# Fitting a nanobody to a BlaI/MecI/CopY family regulator

How can one binder cover exposed hydrophobic groups while satisfying the polar and charged ones beside them? That is the problem at this site on a BlaI/MecI/CopY family transcriptional regulator from Eubacteriales.

Target sequence: MLKKTITPIEKKVMMSIWCTDHPMALAELVQTVNNRYGTDWKPQTISTYLAKLVVKKYLRFERAGRVFLYYPEVTQEEFTIHELKDFFEYYDTFNGEDFLNALQESGKLTPEDLAEIKQFLDSSEK

Starting nanobody (VHH): QVQLQESGGGLVQPGGSLRLSCAASGTDIENNLMGWYRQAPGKERELVASIIGEEGIIYAESVEGRFTISRDNVKNTLYLQMNSLKPEDTAMYYCRDDVYESWGQGTQVTVSS

Modelled complex:
Amino acid sequence: MLKKTITPIEKKVMMSIWCTDHPMALAELVQTVNNRYGTDWKPQTISTYLAKLVVKKYLRFERAGRVFLYYPEVTQEEFTIHELKDFFEYYDTFNGEDFLNALQESGKLTPEDLAEIKQFLDSSEK
Amino acid sequence: QVQLQESGGGLVQPGGSLRLSCAASGTDIENNLMGWYRQAPGKERELVASIIGEEGIIYAESVEGRFTISRDNVKNTLYLQMNSLKPEDTAMYYCRDDVYESWGQGTQVTVSS
Repeated sequence: MLKKTITPIEKKVMMSIWCTDHPMALAELVQTVNNRYGTDWKPQTISTYLAKLVVKKYLRFERAGRVFLYYPEVTQEEFTIHELKDFFEYYDTFNGEDFLNALQESGKLTPEDLAEIKQFLDSSEK
Repeated sequence: QVQLQESGGGLVQPGGSLRLSCAASGTDIENNLMGWYRQAPGKERELVASIIGEEGIIYAESVEGRFTISRDNVKNTLYLQMNSLKPEDTAMYYCRDDVYESWGQGTQVTVSS
């Protein structure tokens, strides 16, 4: 279970790590984050967010030869579930149609995804 | 400009203790990955301990349980408390700031009867 909230910038760092197929040292992390988000953040800045993510148990680091590599301790899937759970806890009044419309407008759902959601909901009626 | 200055080395008998200090300027070490390394004569420089943030700590297996890395953010100083020293711990000890890839000049630790 995720225990600590991370900031929008920390999310960008984590997203960069999750979307890369190998663990990264600081120098590569700086380049990856800056390339992904069009920023010019310096190594000290990224190191600050890495330190906070290690304290929050989202990351660990290990020595590998002459460098230190950062590994995720929280998967993207675990984080996504946590984010959705927090969203529903924050809003006591929930409108399913508004939720599905927002998801569709996000551009993240295909018409097939939406149909699958409807089928799942219909099958879960009790 | 980042500067790191080690101190606290010396000659000590086996089983003794020393506390190394690394005073930093030109960088705030609070959130940098900082480390202590050592190099014995004829050997490669090796990691002893490293720290990032408040809880991200790694020790070399050979020193775990005997050495403690810490820092004082007000003094911007990194420490290495070395207990139960062995002759194998004899080396030049260096402080490193991984963000700036900077090294100190080193402090000698000699453990001999």

All structures and binding outcomes here are computed, not measured. Numbering runs sequentially along each chain rather than by an antibody scheme.

The target presents a helical surface, including Q44, S47, T48, A51 and V55, next to strands carrying F61, R63, F68 and Y70. The nanobody meets them with its three binding loops, CDR1 to CDR3, and framework residues Y37 and L47. The starting design is the first running best.

## CDR2 and its neighboring loops

Is D28→T + I52→L + E55→K likely to be harmful to binding? No, it is predicted to be beneficial, and becomes the running best. Where D28 only grazes target Q44, T28 makes a backbone hydrogen bond, and binder Y100 also gains a bond to Q44. L52 keeps target A51, F61 and Y70 but loses V54, while K55 gives up the salt bridge to target K57. The new bonds may outweigh these losses, though no single swap can be credited.

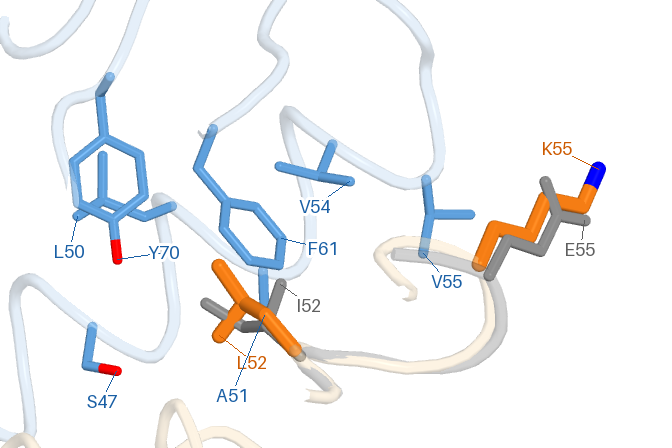
I52→L and E55→K near target A51, V54, V55, F61 and Y70, with old side chains gray, new ones orange and target residues blue. In every panel, a dashed line is a polar contact in that particular model; a bond that most other predictions lack is treated as absent in the text.

Is I58→L an upgrade over the running best for binding? Yes, it is a predicted upgrade, and is kept. Isoleucine here touches only target F61, whereas leucine also reaches E62. Branching farther from the backbone may suit this strand better.

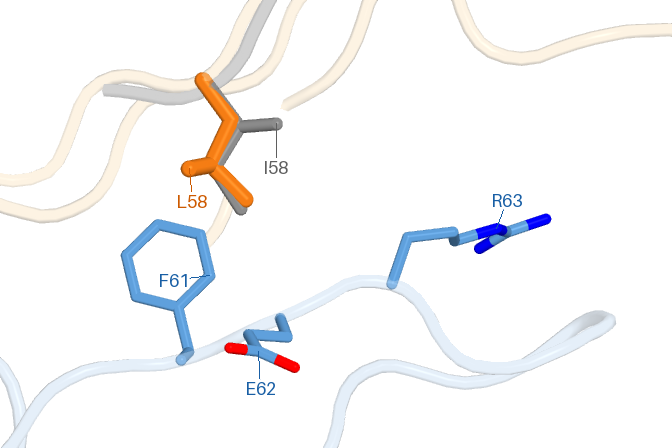
I58→L beside target F61, E62 and R63.

May I ask whether G53→I is bad news for binding? Yes, the prediction is very bad news. Glycine merely brushes target A51, and isoleucine rests against V55. However, binder Y37 loses its bond and packing with target R63, and binder L52 loses target Y70. The branched hydrophobic group may shift the binder off the strands.

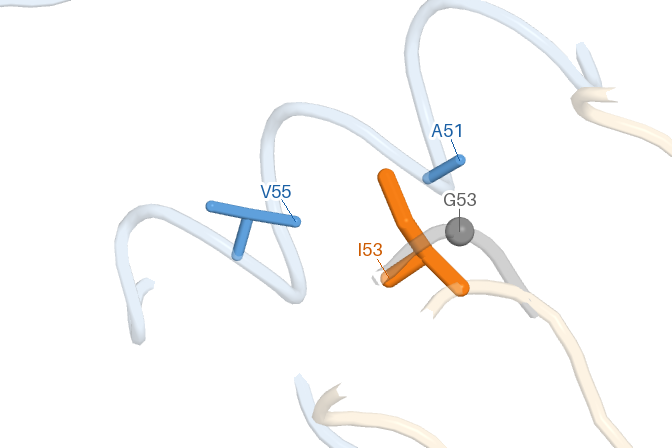
G53→I beside target A51 and V55.

## CDR3 and CDR1

Is D98→E likely to harm binding? Yes, it is predicted to be harmful. The longer CDR3 side chain turns a glancing contact with target F68 into packing. Pressing a carboxylate against an aromatic ring may cost more in lost hydration than it returns.

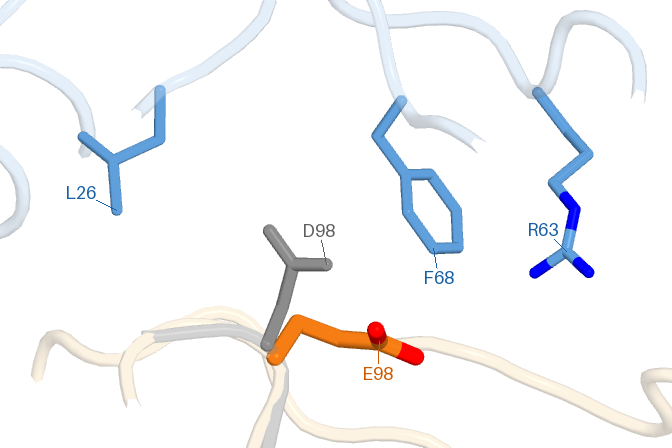
D98→E near target L26, R63 and F68.

Is N31→F an upgrade over the running best? Yes, modelled binding improves, and the swap is carried forward. This CDR1 position keeps its backbone hydrogen bond to target S47 and its packing against T48 and A51, and adds K52. The ring plausibly covers the hydrocarbon part of that lysine.

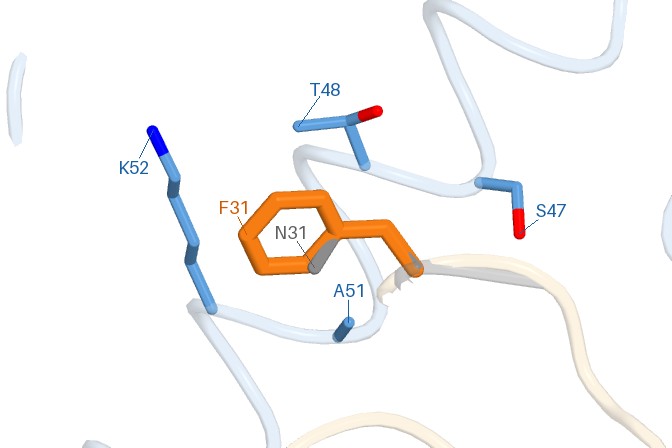
N31→F beside target S47, T48, A51 and K52.

## Across the helix and strands

Might S50→R + G56→E + Y100→L be bad news for binding? Yes, predicted binding is far worse. In the running best, S50 lies against target F68, G56 skims target V54 and F61, and Y100 bonds to target Q44. The new design cannot be placed reliably, so crowding in CDR2 and loss of the tyrosine's bond are only possible causes.

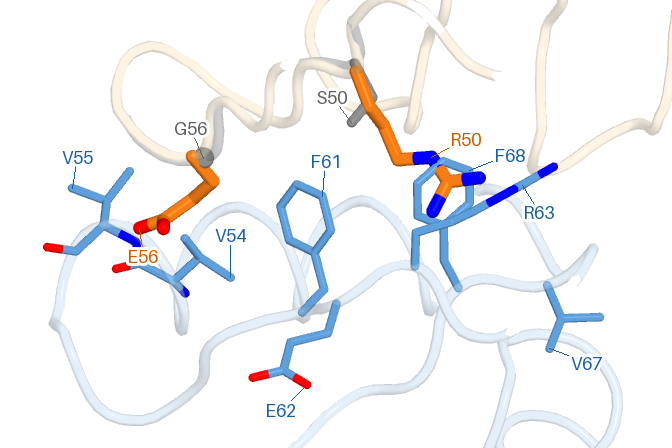
G56→E and S50→R, overlaid on the earlier pose, near target V54, F61, R63 and F68.

Is L33→W + L52→P + V99→I likely to hurt binding? Yes, severe harm is expected. The two leucines together cover target A51, F61, F68 and Y70, while V99 fits against target L26, P43 and Q44. With all three changed, no dependable arrangement emerges, and the blame cannot be divided.

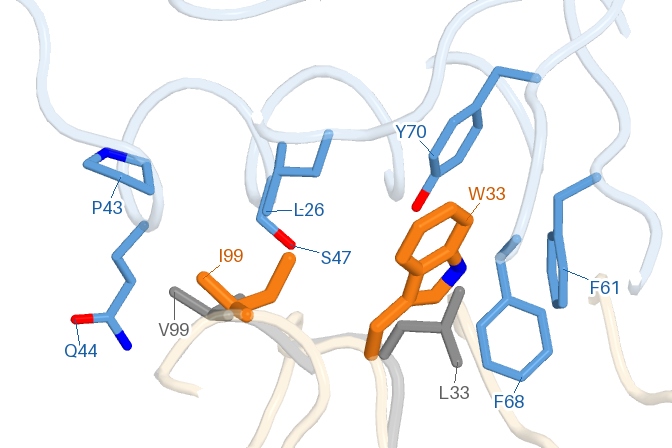
V99→I and L33→W, overlaid on the earlier pose, near target L26, P43, F61 and F68.

Is T28→I + L58→I + D98→E an upgrade for binding? No, it is a large predicted downgrade. T28 had bonded to target Q44, and L58 had covered F61, E62 and F68, but the new contacts are uncertain. The design reverses a helpful swap at 58 and repeats a harmful one at 98, so I28 need not be responsible.

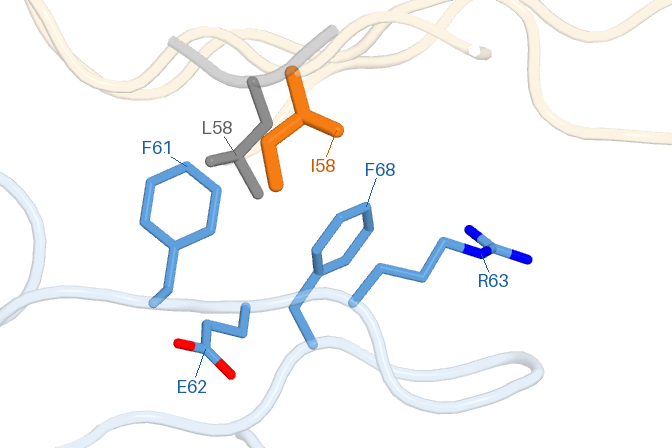
L58→I beside target F61, E62, R63 and F68.

## The aromatic patch and target Q44

Would L33→F be bad news for binding? Yes, it is computed to be very bad news. Leucine nestles against target F61 and F68, whereas phenylalanine leaves the binder without a trustworthy placement. An aromatic patch need not welcome another ring, and this one may lack the room.

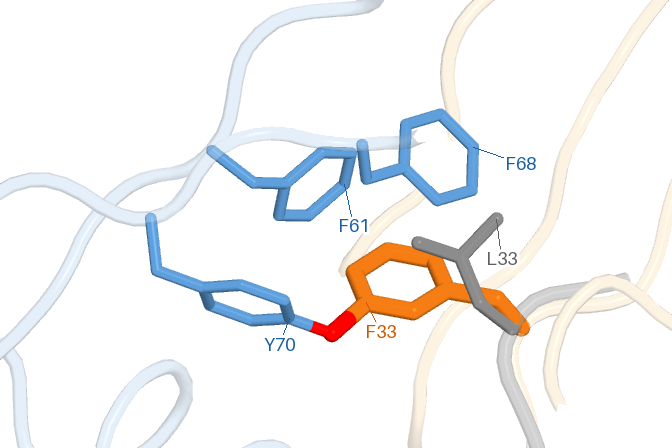
L33→F beside target F61, F68 and Y70.

Is L58→F likely to be harmful to binding? Yes, the predicted harm is large. Leucine touches target F61, E62 and F68, but phenylalanine finds no lasting contact. Binder T27, N32 and V99 also lose contacts with target Q44, suggesting that a poor fit on the strands disturbs the helical side.

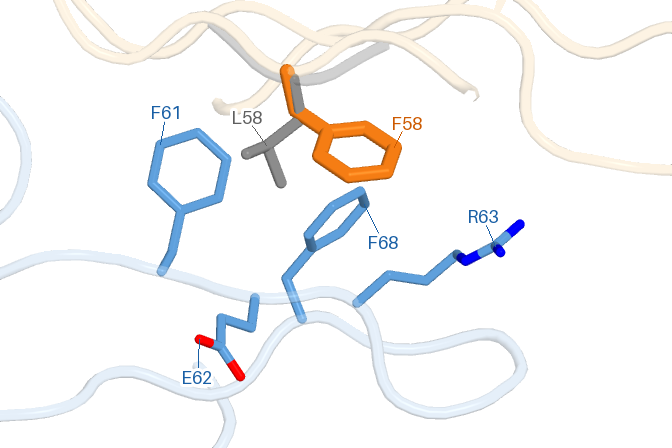
L58→F near target F61, E62, R63 and F68.

Is T28→Q an upgrade over the running best? No, it is a sideways move in predicted binding, so T28 stays. Both residues bond to target Q44 through their backbone, which may explain why this exchange of neutral polar side chains matters little.

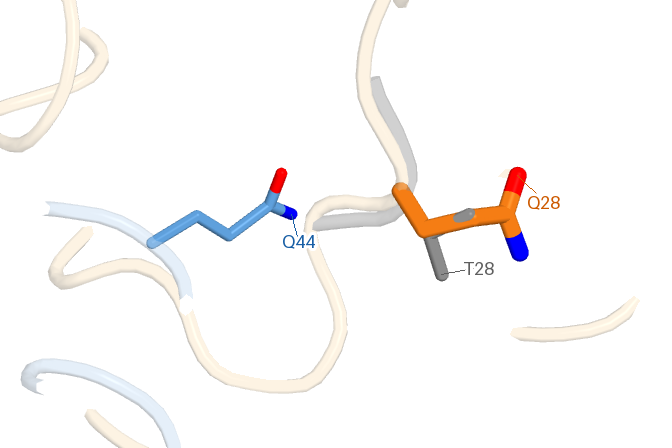
T28→Q beside target Q44.

May I ask whether L33→I is bad news for binding? Yes, modelled binding falls sharply. Isoleucine retains target F61 and F68 and even adds Y70, but binder T28 and Y100 lose their bonds to target Q44, and binder N32 loses its packing there. Branching near the backbone may displace CDR1.

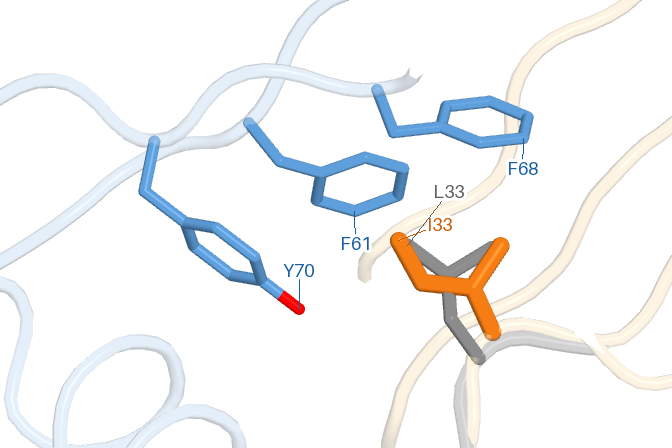
L33→I beside target F61, F68 and Y70.

Is L33→P + E54→I + D98→A likely to damage binding? Yes, heavy damage is predicted. E54 and D98 have only faint target contacts, while L33 sits on target F61 and F68. Proline could distort CDR1, but the design has no reliable pose to confirm this.

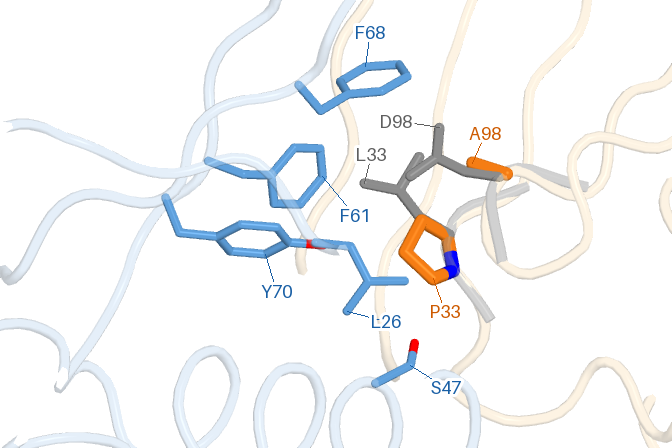
L33→P and D98→A, overlaid on the earlier pose, near target L26, F61 and F68.

Is L33→W + L52→M + D98→I an upgrade for binding? No, it is a steep computed downgrade. Two leucines that meet target F61 are replaced, and the binder's position becomes uncertain. Tryptophan's bulk is a plausible cause, though the accompanying swaps may contribute.

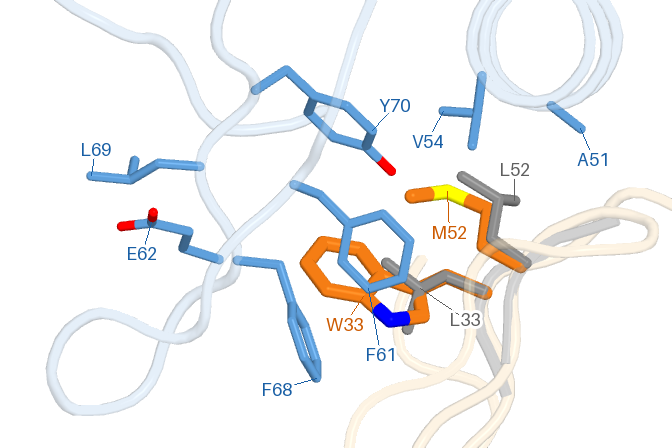
L52→M and L33→W, overlaid on the earlier pose, near target A51, F61, F68 and Y70.

## The helical face and its borders

Might T28→D + E30→D + V99→T be bad news for binding? Yes, the prediction is much worse. Position 28 keeps its backbone bond to target Q44, and position 30 still has no stable contact. T99 preserves valine's packing and adds a hydrogen bond to target S47. These contacts do not explain the decline.

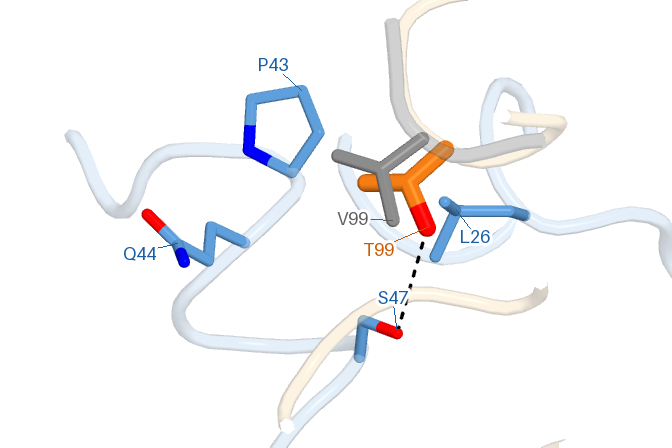
V99→T among target L26, P43, Q44 and S47.

Is F31→H likely to harm binding? Yes, it is expected to be harmful. Histidine keeps target S47, T48 and A51 but loses K52, while binder T27 and N32 lose contacts with target Q44. Like asparagine, it may be too small or polar to match phenylalanine's coverage.

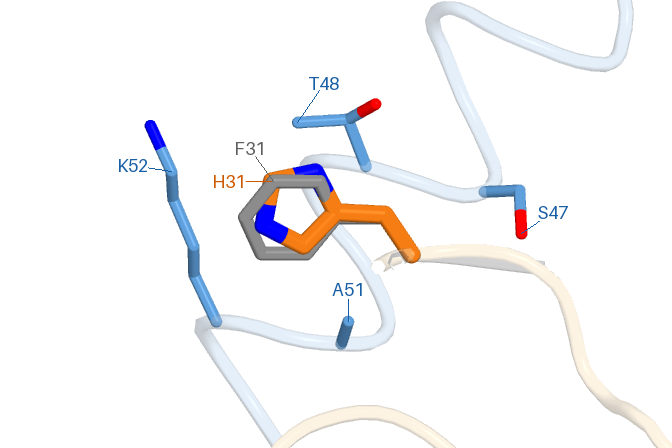
F31→H beside target S47, T48, A51 and K52.

Is L33→V + D98→E + V99→A an upgrade over the running best? No, predicted binding drops greatly. Side chains shrink opposite target F61 and F68 and opposite target L26 and P43, and the unfavorable E98 returns. Lost packing is a reasonable guess, but the complex is too uncertain to tell.

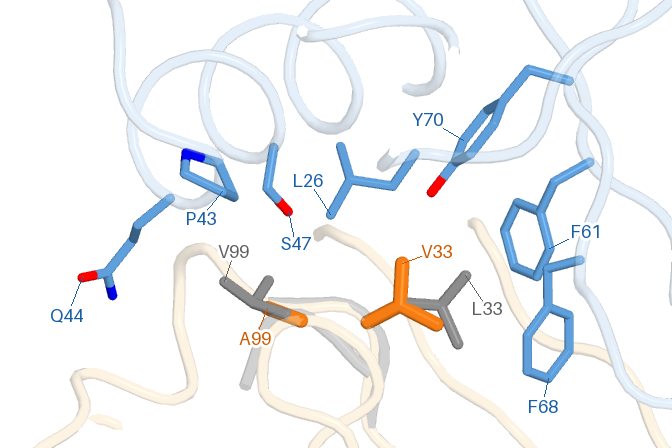
L33→V and V99→A, overlaid on the earlier pose, near target L26, P43, F61 and F68.

Would G53→N be bad news for binding? No, the prediction is neither good nor bad, and G53 stays. Asparagine bonds to the backbone of target A51 and touches V55, while binder L52 and K55 gain helix contacts. Losses between binder N32 and target Q44, and binder L52 and target Y70, may offset this. Unlike isoleucine, asparagine leaves the framework's hold on target R63 intact.

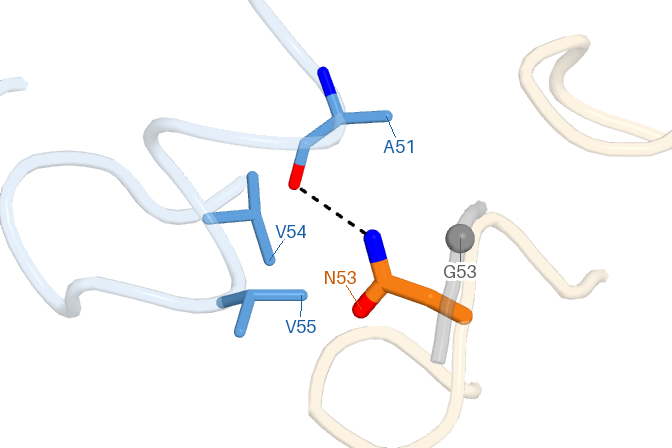
G53→N beside target A51, V54 and V55.

## The whole interface

The best design overall carries D28→T + N31→F + I52→L + E55→K + I58→L. Its interface is confidently modelled, and its predicted binding is far better than the starting design's.

Final sequence: QVQLQESGGGLVQPGGSLRLSCAASGTTIEFNLMGWYRQAPGKERELVASILGEKGILYAESVEGRFTISRDNVKNTLYLQMNSLKPEDTAMYYCRDDVYESWGQGTQVTVSS

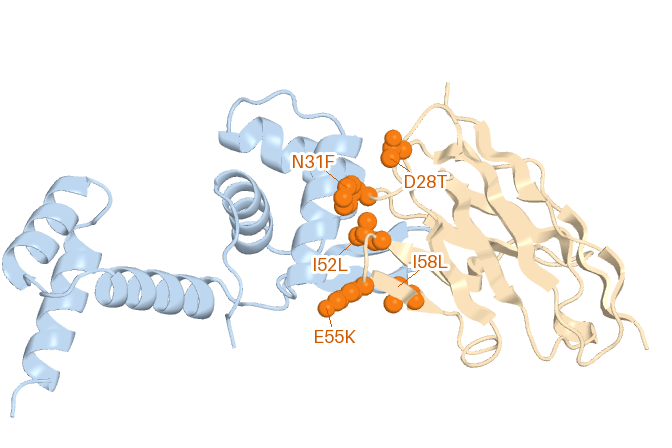
The final complex, with the target pale blue, the binder pale orange and side chains that differ from the start as orange spheres.

On the target's aromatic patch of F61, F68 and Y70, the predictions favor leucine at binder positions 33 and 58, where neither isoleucine nor phenylalanine does as well. Binder L52, L47 and the small S50 complete this surface, and Y37 bonds to target R63, though none is tested alone.

On the helical face, they favor a large hydrophobic ring at binder 31, reaching target K52. They also favor keeping target Q44 surrounded by hydrogen bonds from binder T27, N32, Y100 and the backbone of 28, with V99 packed alongside. Threonine or glutamine serves at 28, and glycine or asparagine at 53.

The predictions argue against reshaping binder L33 or L58, putting isoleucine at 53, or lengthening D98 to glutamate. An extra local contact looks worthwhile only when the binder keeps its hold on both the helix and the strands.